The target is bacterial 2-amino-4-hydroxy-6-hydroxymethyldihydropteridine pyrophosphokinase.

Target sequence: MSRVFIGIGSNKGQRQRNIERALTHLRNDEDIEIKKVSSIIETEPEGGPLEQKFLNLAIEIETYINPYNLFKRLKNIERMLGRNLDDERWQPREIDLDILLFDDLVIKGKNLKIPHPLMHKRFFVLKPLSQIAPDIRHPIYNKTILELLNELETKNESNSEYRQHEEGFSPGTKQE

Starting minibinder sequence: MNYIEVFDKAHRLYAYYMDKMADEGSLPPNFKAVFRRVVKLMQMALEEDDEEKIQEILEVMIVLLKRMEGFVEEFLRRQQ

Predicted complex (target, then binder):
Amino acid sequence: MSRVFIGIGSNKGQRQRNIERALTHLRNDEDIEIKKVSSIIETEPEGGPLEQKFLNLAIEIETYINPYNLFKRLKNIERMLGRNLDDERWQPREIDLDILLFDDLVIKGKNLKIPHPLMHKRFFVLKPLSQIAPDIRHPIYNKTILELLNELETKNESNSEYRQHEEGFSPGTKQE
Amino acid sequence: MNYIEVFDKAHRLYAYYMDKMADEGSLPPNFKAVFRRVVKLMQMALEEDDEEKIQEILEVMIVLLKRMEGFVEEFLRRQQ
């Protein structure tokens, strides 16, 4: 079977319930076996200032489904869960299901990219993924998930340090 | 068969036999490389509009599928 890692995120509506419904759809799929589920983390939104915080997790699955058919199944779950039965209007997608890694395959298609092109830059991807598979290698960067997470955290700490130091040039800063 | 069905067959051989062959120290060095080429051809076919070019891509994918089948048949023969 192919070993696949999926990122799951929600920042609209009943976020926890959306995640639980997505996991239920995946568990009920006869062609998918969930092997590991990370803890859920809460992160700041990347969008506008009035969006809810994200809930994010990663899962490991095993399947014989090819990457393009798996992508279609995940997008179908997103569409089914994007309906708001309490609102007559179609709502924006309330759940994201992204293929992060599919074995060590590299797919650079117009509509499907594997590995996920931004996963190495995203704490909300690397942190939960490191809980379930710290030692798997990114097939493009040839680094483990844990190595990528450590690099991201080191970069963020350095950037925070520079910004704190820059503020310290002003009279009456916390440096005093 | 169309190129989607050929890809699905190739992927099923890869998904089922790759680990079995590797676990027994019998994985042909080209098995993974052949499947990766099928993946690239699938990407090309998905983005191609010219039916004649799609047919050419399909013909290559069928040859590569047959190579993958040959690797699996040899593996299974050695198990008996």
């Amino acid at each position: 079977m192919s070993r696949v890692f999926i990122g799951i995120g929600s920042n609209k509506g009943q976020r926890q319930r959306n995640i639980e419904r997505a996991l239920t759809h995946l568990r009920n799929d006869e062609d998918i076996e969930i092997k590991k589920v990370s803890s859920i983390i809460e992160t700041e939104p990347e969008g506008g200032p009035l969006e809810q915080k994200f809930l994010n997790l990663a899962i490991e699955i095993e399947t014989y489904i090819n990457p393009y058919n798996l992508f279609k199944r995940l997008k179908n779950i997103e569409r089914m869960l994007g309906r708001n039965l309490d609102d007559e209007r179609w709502q924006p997608r309330e759940i994201d299901l992204d293929i992060l890694l599919f074995d060590d395959l590299v797919i650079k298609g117009k509509n499907l990219k594997i590995p996920h092109p931004l996963m190495h830059k995203r704490f909300f991807v690397l942190k939960p993924l490191s809980q379930i598979a710290p030692d798997i290698r990114h097939p493009i960067y040839n680094k483990t998930i844990l190595e990528l997470l450590n690099e991201l955290e080191t970069k963020n700490e350095s950037n925070s340090e520079y910004r704190q130091h820059e503020e310290g040039f002003s009279p009456g800063t916390k440096q005093e | 068969m169309n190129y989607i069905e050929v890809f699905d067959k190739a992927h099923r051989l890869y998904a089922y036999y790759m680990d079995k062959m590797a676990d027994e120290g019998s994985l042909p060095p080209n098995f993974k490389a052949v499947f990766r080429r099928v993946v690239k051809l699938m990407q090309m076919a998905l983005e191609e509009d010219d039916e004649e070019k799609i047919q050419e891509i399909l013909e290559v994918m069928i040859v590569l599928l047959k190579r993958m089948e040959g690797f699996v048949e040899e593996f299974l023969r050695r198990q008996q």

Every structure and outcome described here is a computed prediction, with nothing measured in the laboratory.

## Candidate 1

The binder changes phenylalanine 7 to isoleucine, arginine 12 to leucine, tyrosine 16 to histidine and leucine 46 to alanine. Originally, Phe7 rests against target Asn66, Pro67 and Tyr68, and Leu46 also meets Tyr68. Tyr16 lies against target Tyr64, which Arg12 grazes.

The candidate scores far below the starting design and is discarded. No reliable binding arrangement emerges. Shrinking two side chains around target Tyr68 may be responsible, but the four effects cannot be separated.

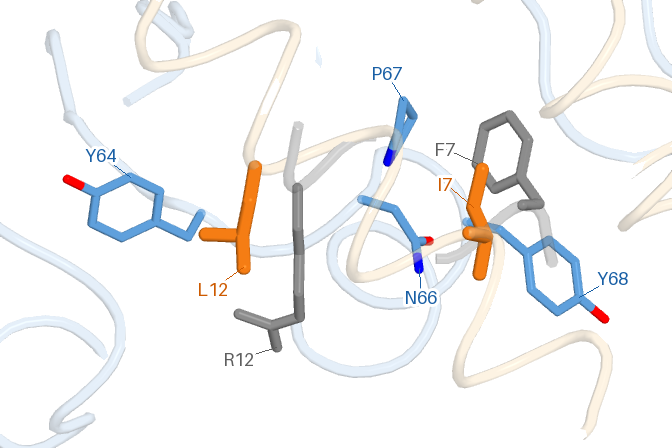
Phenylalanine 7 to isoleucine and arginine 12 to leucine, with old side chains gray, new ones orange, and target Tyr64, Asn66, Pro67 and Tyr68 blue. Only one of the repeated predictions is pictured each time, with dashes for its possible hydrogen bonds; some don't hold up in repeat predictions, and the text doesn't count them.

## Candidate 2

In the binder's first helix, tyrosine 14 to leucine replaces a ring that only brushes target Asp103 and Asp104.

Predicted binding is much weaker, so Tyr14 stays. The binder cannot be placed with confidence, a loss that such light contacts do not explain.

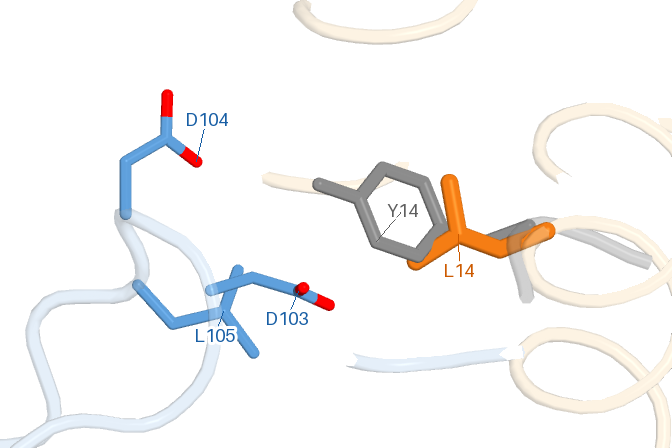
Tyrosine 14 to leucine, overlaid on the earlier pose beside target Asp103, Asp104 and Leu105.

## Candidate 3

This candidate combines aspartate 19 to arginine, phenylalanine 35 to asparagine, arginine 36 to tyrosine and methionine 42 to glutamine. Respectively, the old residues skim target Met1, cover target Leu105, form a salt bridge with target Asp104 and lean on target Tyr68.

The set is predicted to destabilize the complex severely and is dropped. The binder's position becomes uncertain, possibly because polar amides at 35 and 42 suit hydrophobic partners poorly.

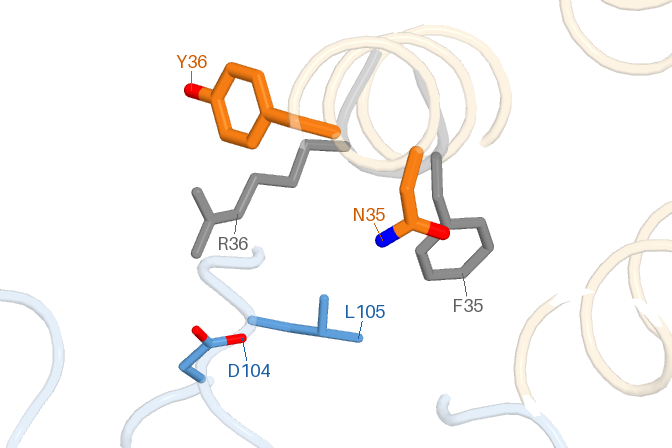
Arginine 36 to tyrosine and phenylalanine 35 to asparagine, overlaid on the earlier pose near target Asp104 and Leu105.

## Candidate 4

The substitutions are tyrosine 14 to lysine, methionine 42 to tyrosine, glutamine 43 to aspartate and leucine 46 to isoleucine. Binder Tyr14 borders target Asp103 and Asp104, while Met42 and Leu46 meet target Tyr68. Gln43 touches target Ile107 and hydrogen bonds to the backbone of target Lys108.

The predicted effect is strongly negative, and none is kept. There is no dependable pose to inspect. Losing Tyr14 could be enough, as candidate 2 suggests.

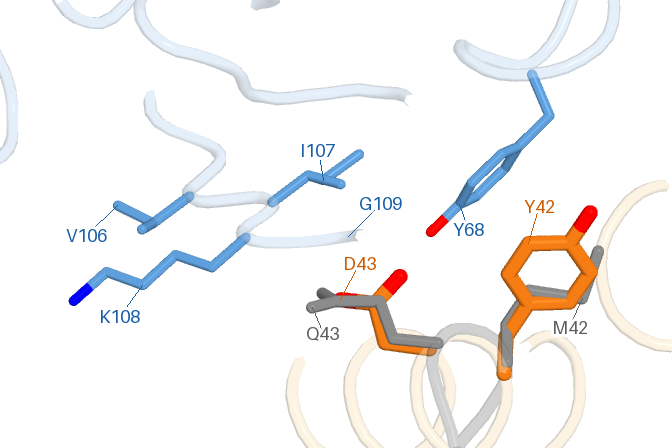
Glutamine 43 to aspartate and methionine 42 to tyrosine, overlaid on the earlier pose near target Tyr68, Ile107 and Lys108.

## Candidate 5

Methionine 18 to glutamine alters a first-helix binder residue with no lasting target contact.

Predicted binding is essentially unchanged, and the starting design remains the best so far. Gln18 hydrogen bonds to the backbone of target Met1, perhaps gaining little over bonding to water.

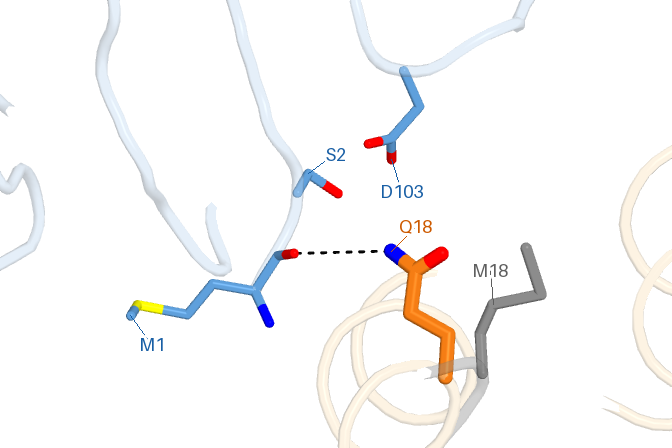
Methionine 18 to glutamine near target Met1, Ser2 and Asp103.

## Candidate 6

Phenylalanine 7 to leucine accompanies lysine 32 to methionine. Binder Phe7 covers target Asn66, Pro67 and Tyr68, and Lys32 forms a salt bridge with target Asp104.

The pair is predicted to diminish binding and is rejected. The new contacts are uncertain, but losing either the ring or the charge could account for the decline.

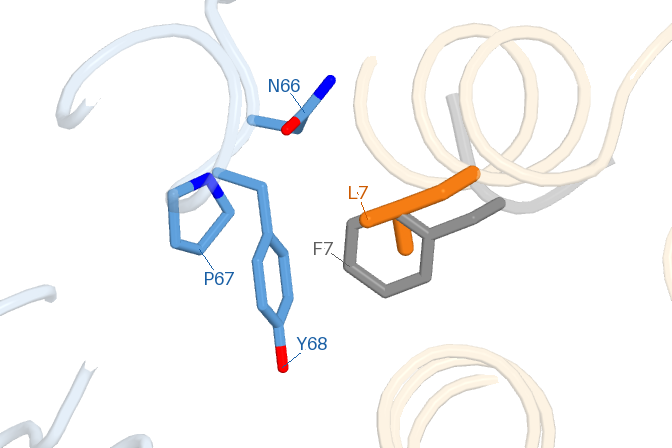
Phenylalanine 7 to leucine beside target Asn66, Pro67 and Tyr68.

## Candidate 7

In the binder's second helix, arginine 36 to phenylalanine replaces another salt-bridge partner of target Asp104.

This candidate scores above the starting design and becomes the best design so far. Phe36 lies against target Asp104 and Leu105. Covering the leucine probably repays the lost ion pair, especially with binder Lys32 still available to the aspartate.

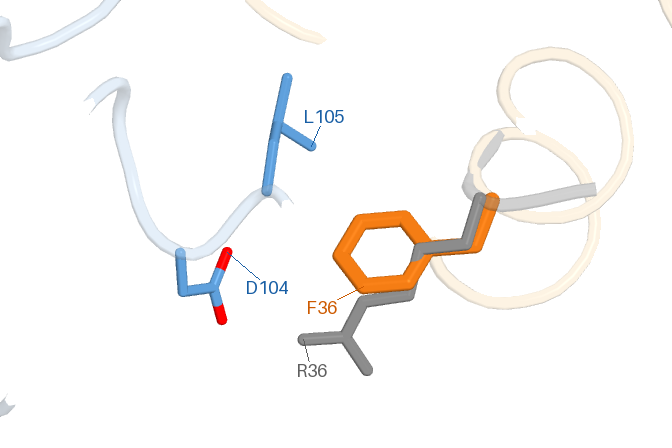
Arginine 36 to phenylalanine beside target Asp104 and Leu105.

## Candidate 8

Tyrosine 16 to arginine exchanges a first-helix binder ring that sits against target Tyr64.

The substitution is predicted to boost binding and is carried forward. Arg16 meets the same tyrosine. Arginine can interact favorably with aromatic rings, although the contacts alone do not explain the gain.

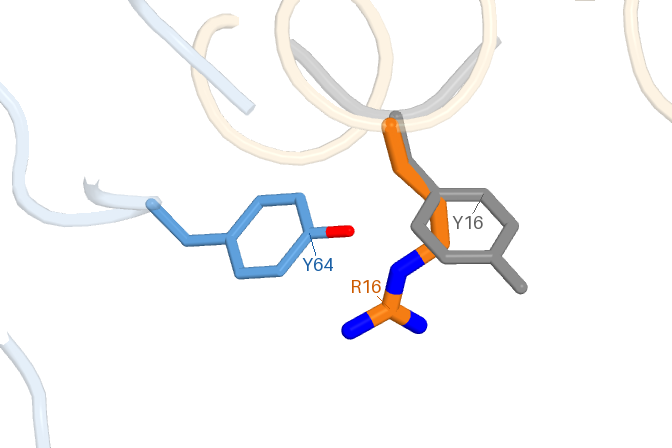
Tyrosine 16 to arginine beside target Tyr64.

## Candidate 9

Lysine 9 to arginine is paired with leucine 46 to valine. Binder Lys9 has no regular target partner, whereas Leu46 contacts target Tyr68.

Predicted binding is stronger, and both are retained. Val46 only grazes Tyr68. Binder Gln43 shifts its packing from target Ile107 to Lys108 and Gly109, and binder Glu47 also reaches Gly109. The smaller valine may let the second helix settle against this loop, but Arg9 could contribute too.

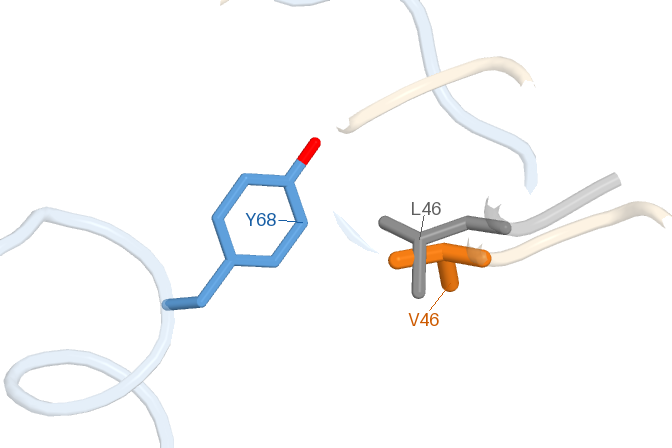
Leucine 46 to valine beside target Tyr68.

## Candidate 10

Phenylalanine 7 to leucine now comes with phenylalanine 36 to tyrosine. The first binder ring contacts target Asn66, Pro67 and Tyr68, the second target Asp104 and Leu105.

The candidate scores far below the best design so far and is set aside. Leu7 loses Pro67, while Tyr36 keeps its packing and adds hydrogen bonds to Asp104. Binder Tyr14 also gains a hydrogen bond to target Asp103. Candidate 6 likewise casts suspicion on Leu7, though neither isolates it.

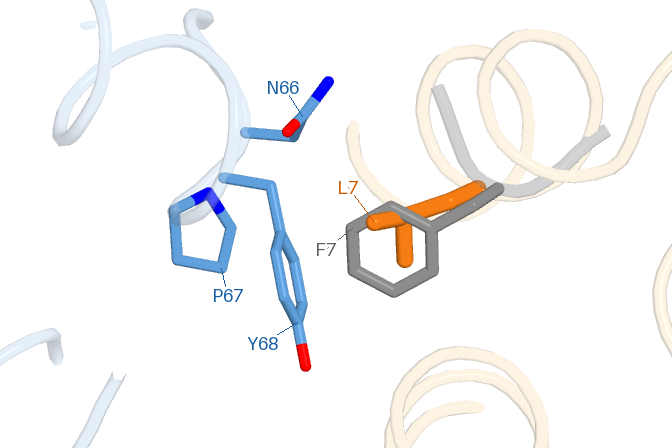
Phenylalanine 7 to leucine with target Asn66, Pro67 and Tyr68.

## Candidate 11

The binder changes methionine 18 to glutamine, alanine 22 to lysine, proline 29 to alanine and glutamine 43 to glutamate. Only Gln43 consistently engages the target, touching Lys108 and Gly109 and hydrogen bonding to the Lys108 backbone.

Together they are predicted to stabilize the complex, and all four are adopted. Glu43 keeps the Lys108 contacts but not the Gly109 one. Its charge may suit this lysine-bearing loop, and Ala29 may steady the second helix, but no single substitution can be credited.

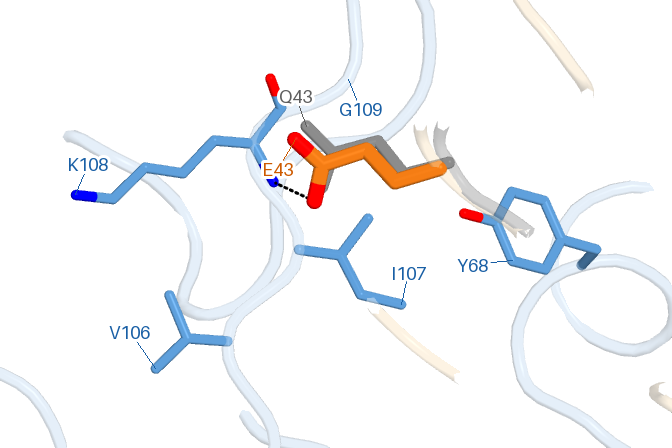
Glutamine 43 to glutamate near target Ile107, Lys108 and Gly109.

## Candidate 12

Arginine 16 to glutamate and glutamate 47 to arginine reverse two binder charges. Arg16 by now only brushes target Tyr64. Glu47 rests on target Gly109 and Lys110, hydrogen bonding to the latter's backbone.

The predicted effect is negative, so neither is kept. Glu16 lies against Tyr64, and binder Gln18 and Asp19 gain hydrogen bonds to the target. Arg47, however, trades the glutamate's contacts for a bond to the backbone of target Lys108. That trade, with positive charge beside lysines, may outweigh the gains.

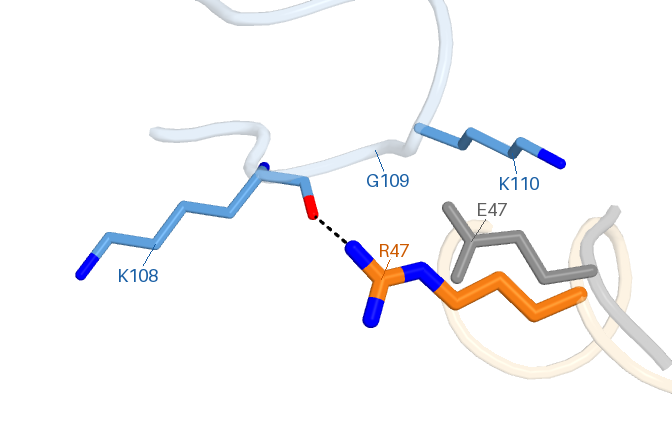
Glutamate 47 to arginine near target Lys108, Gly109 and Lys110.

## Candidate 13

Glutamate 47 to phenylalanine changes only the binder's partner for target Gly109 and Lys110.

Predicted binding is far weaker, and Glu47 stays. Phe47 touches both residues but loses the backbone hydrogen bond, and binder Glu43 replaces Val39 against target Ile107. The loop apparently needs the carboxylate's bonding or charge as well as packing.

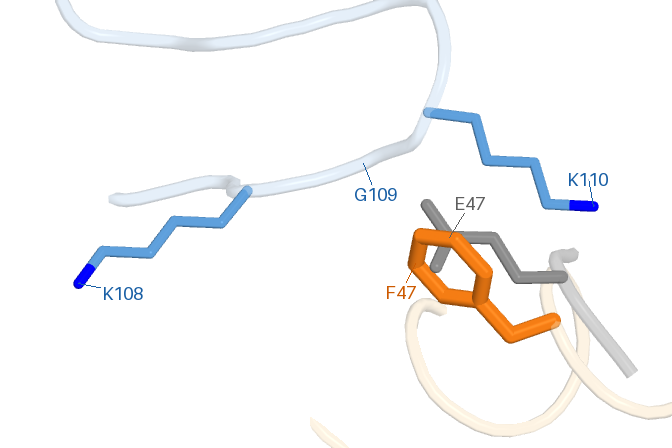
Glutamate 47 to phenylalanine near target Lys108, Gly109 and Lys110.

## Candidate 14

Valine 39 to threonine alters a second-helix binder residue nestled against target Ile107.

The substitution is predicted to destabilize the complex and is not retained. Thr39 keeps the contact, but its hydroxyl probably suits the nonpolar isoleucine less well than valine's methyl group.

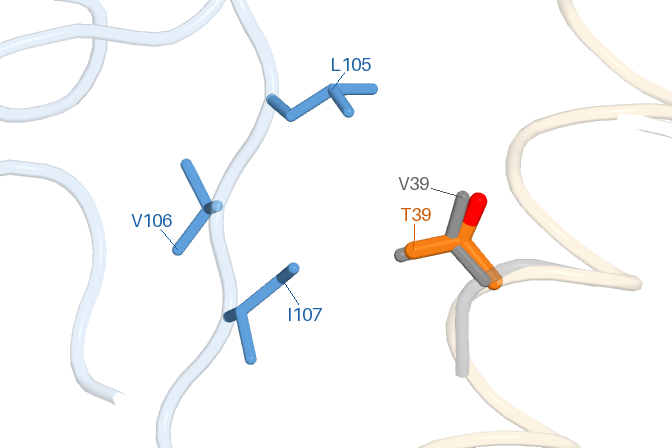
Valine 39 to threonine near target Leu105, Val106 and Ile107.

## Candidate 15

Serine 26 to alanine and glycine 70 to alanine affect the binder's second and third helices, at positions without persistent target contacts.

The candidate scores about level with the best design so far, which stands. Neither alanine engages the target, which probably explains the indifference.

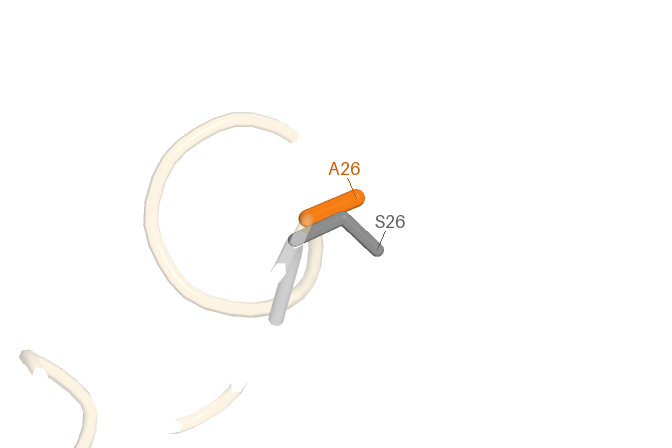
Serine 26 to alanine, with no target residue near enough to draw.

## Candidate 16

Aspartate 8 to asparagine neutralizes a first-helix binder side chain that hydrogen bonds to target Asn66.

This is predicted to diminish binding sharply, so Asp8 remains. No trustworthy pose results. Since the two side chains are similar in size, the carboxylate's charge or stronger hydrogen-bond acceptance probably matters.

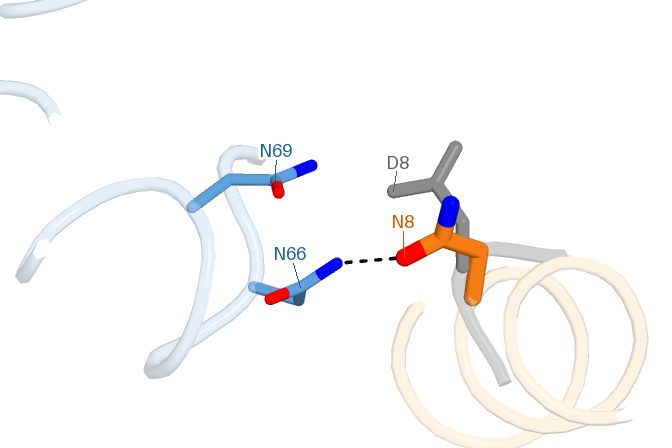
Aspartate 8 to asparagine near target Asn66 and Asn69.

## Candidate 17

Tyrosine 14 to phenylalanine joins glutamate 47 to valine. Binder Tyr14 skims target Asp103 and Asp104, while Glu47 holds target Gly109 and Lys110.

The predicted effect is strongly negative, and both are discarded. The binder has no well-defined placement. Losing Glu47 could suffice, as in candidate 13, so the role of the tyrosine hydroxyl remains open.

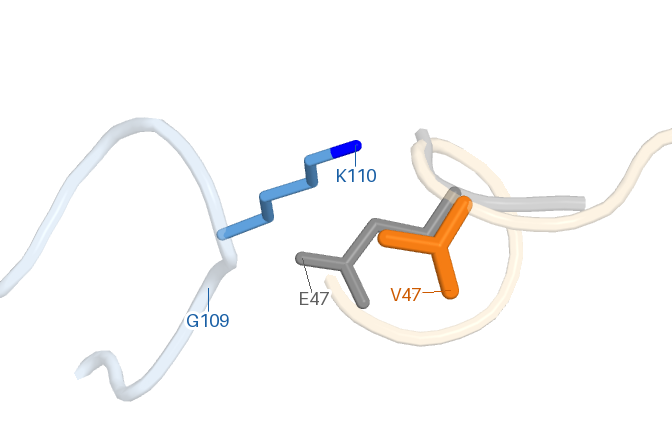
Glutamate 47 to valine, overlaid on the earlier pose near target Gly109 and Lys110.

## What the target wants

The best design overall is candidate 11, which scores far above the start and has a confidently predicted interface. Its new residues are Arg9, Arg16, Gln18, Lys22, Ala29, Phe36, Glu43 and Val46.

Final sequence: MNYIEVFDRAHRLYARYQDKMKDEGSLPANFKAVFFRVVKLMEMAVEEDDEEKIQEILEVMIVLLKRMEGFVEEFLRRQQ

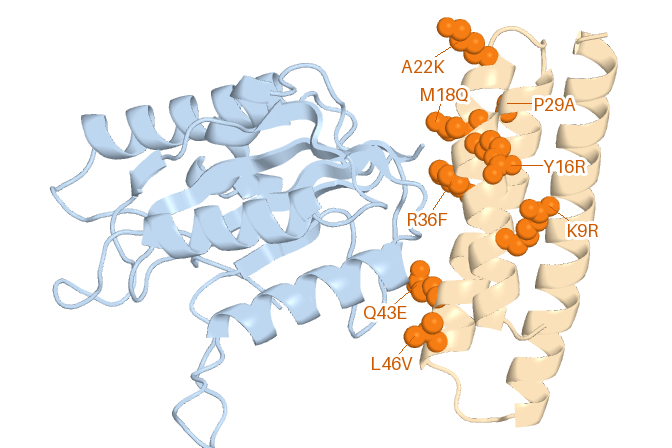
The final complex, with the target pale blue, the binder pale orange and side chains that differ from the start as orange spheres.

On the binder's first helix, the predictions favor an aromatic ring at 7 over target Asn66, Pro67 and Tyr68, a carboxylate at 8 for Asn66, tyrosine at 14 and arginine at 16. Binder His11 hydrogen bonds to target Ser2 and the Tyr64 backbone, and binder Ala15 fits against target Met1 and Tyr64, though neither is varied.

On the second helix, they favor hydrophobic side chains: Phe35 and Phe36 on target Leu105, Val39 on target Ile107, and Met42 and Val46 on target Tyr68. Charges flank this patch, with binder Lys32 pairing with target Asp104, and Glu43 and Glu47 bonding to the target backbone at Lys108 and Lys110. Of these positions, only 36, 39 and 47 are tested singly.

The predictions argue against removing the binder's carboxylates at 8 and 47, replacing Tyr14, making the hydrophobic patch more polar and, less certainly, shrinking Phe7. Added hydrogen bonds do not by themselves ensure stronger predicted binding.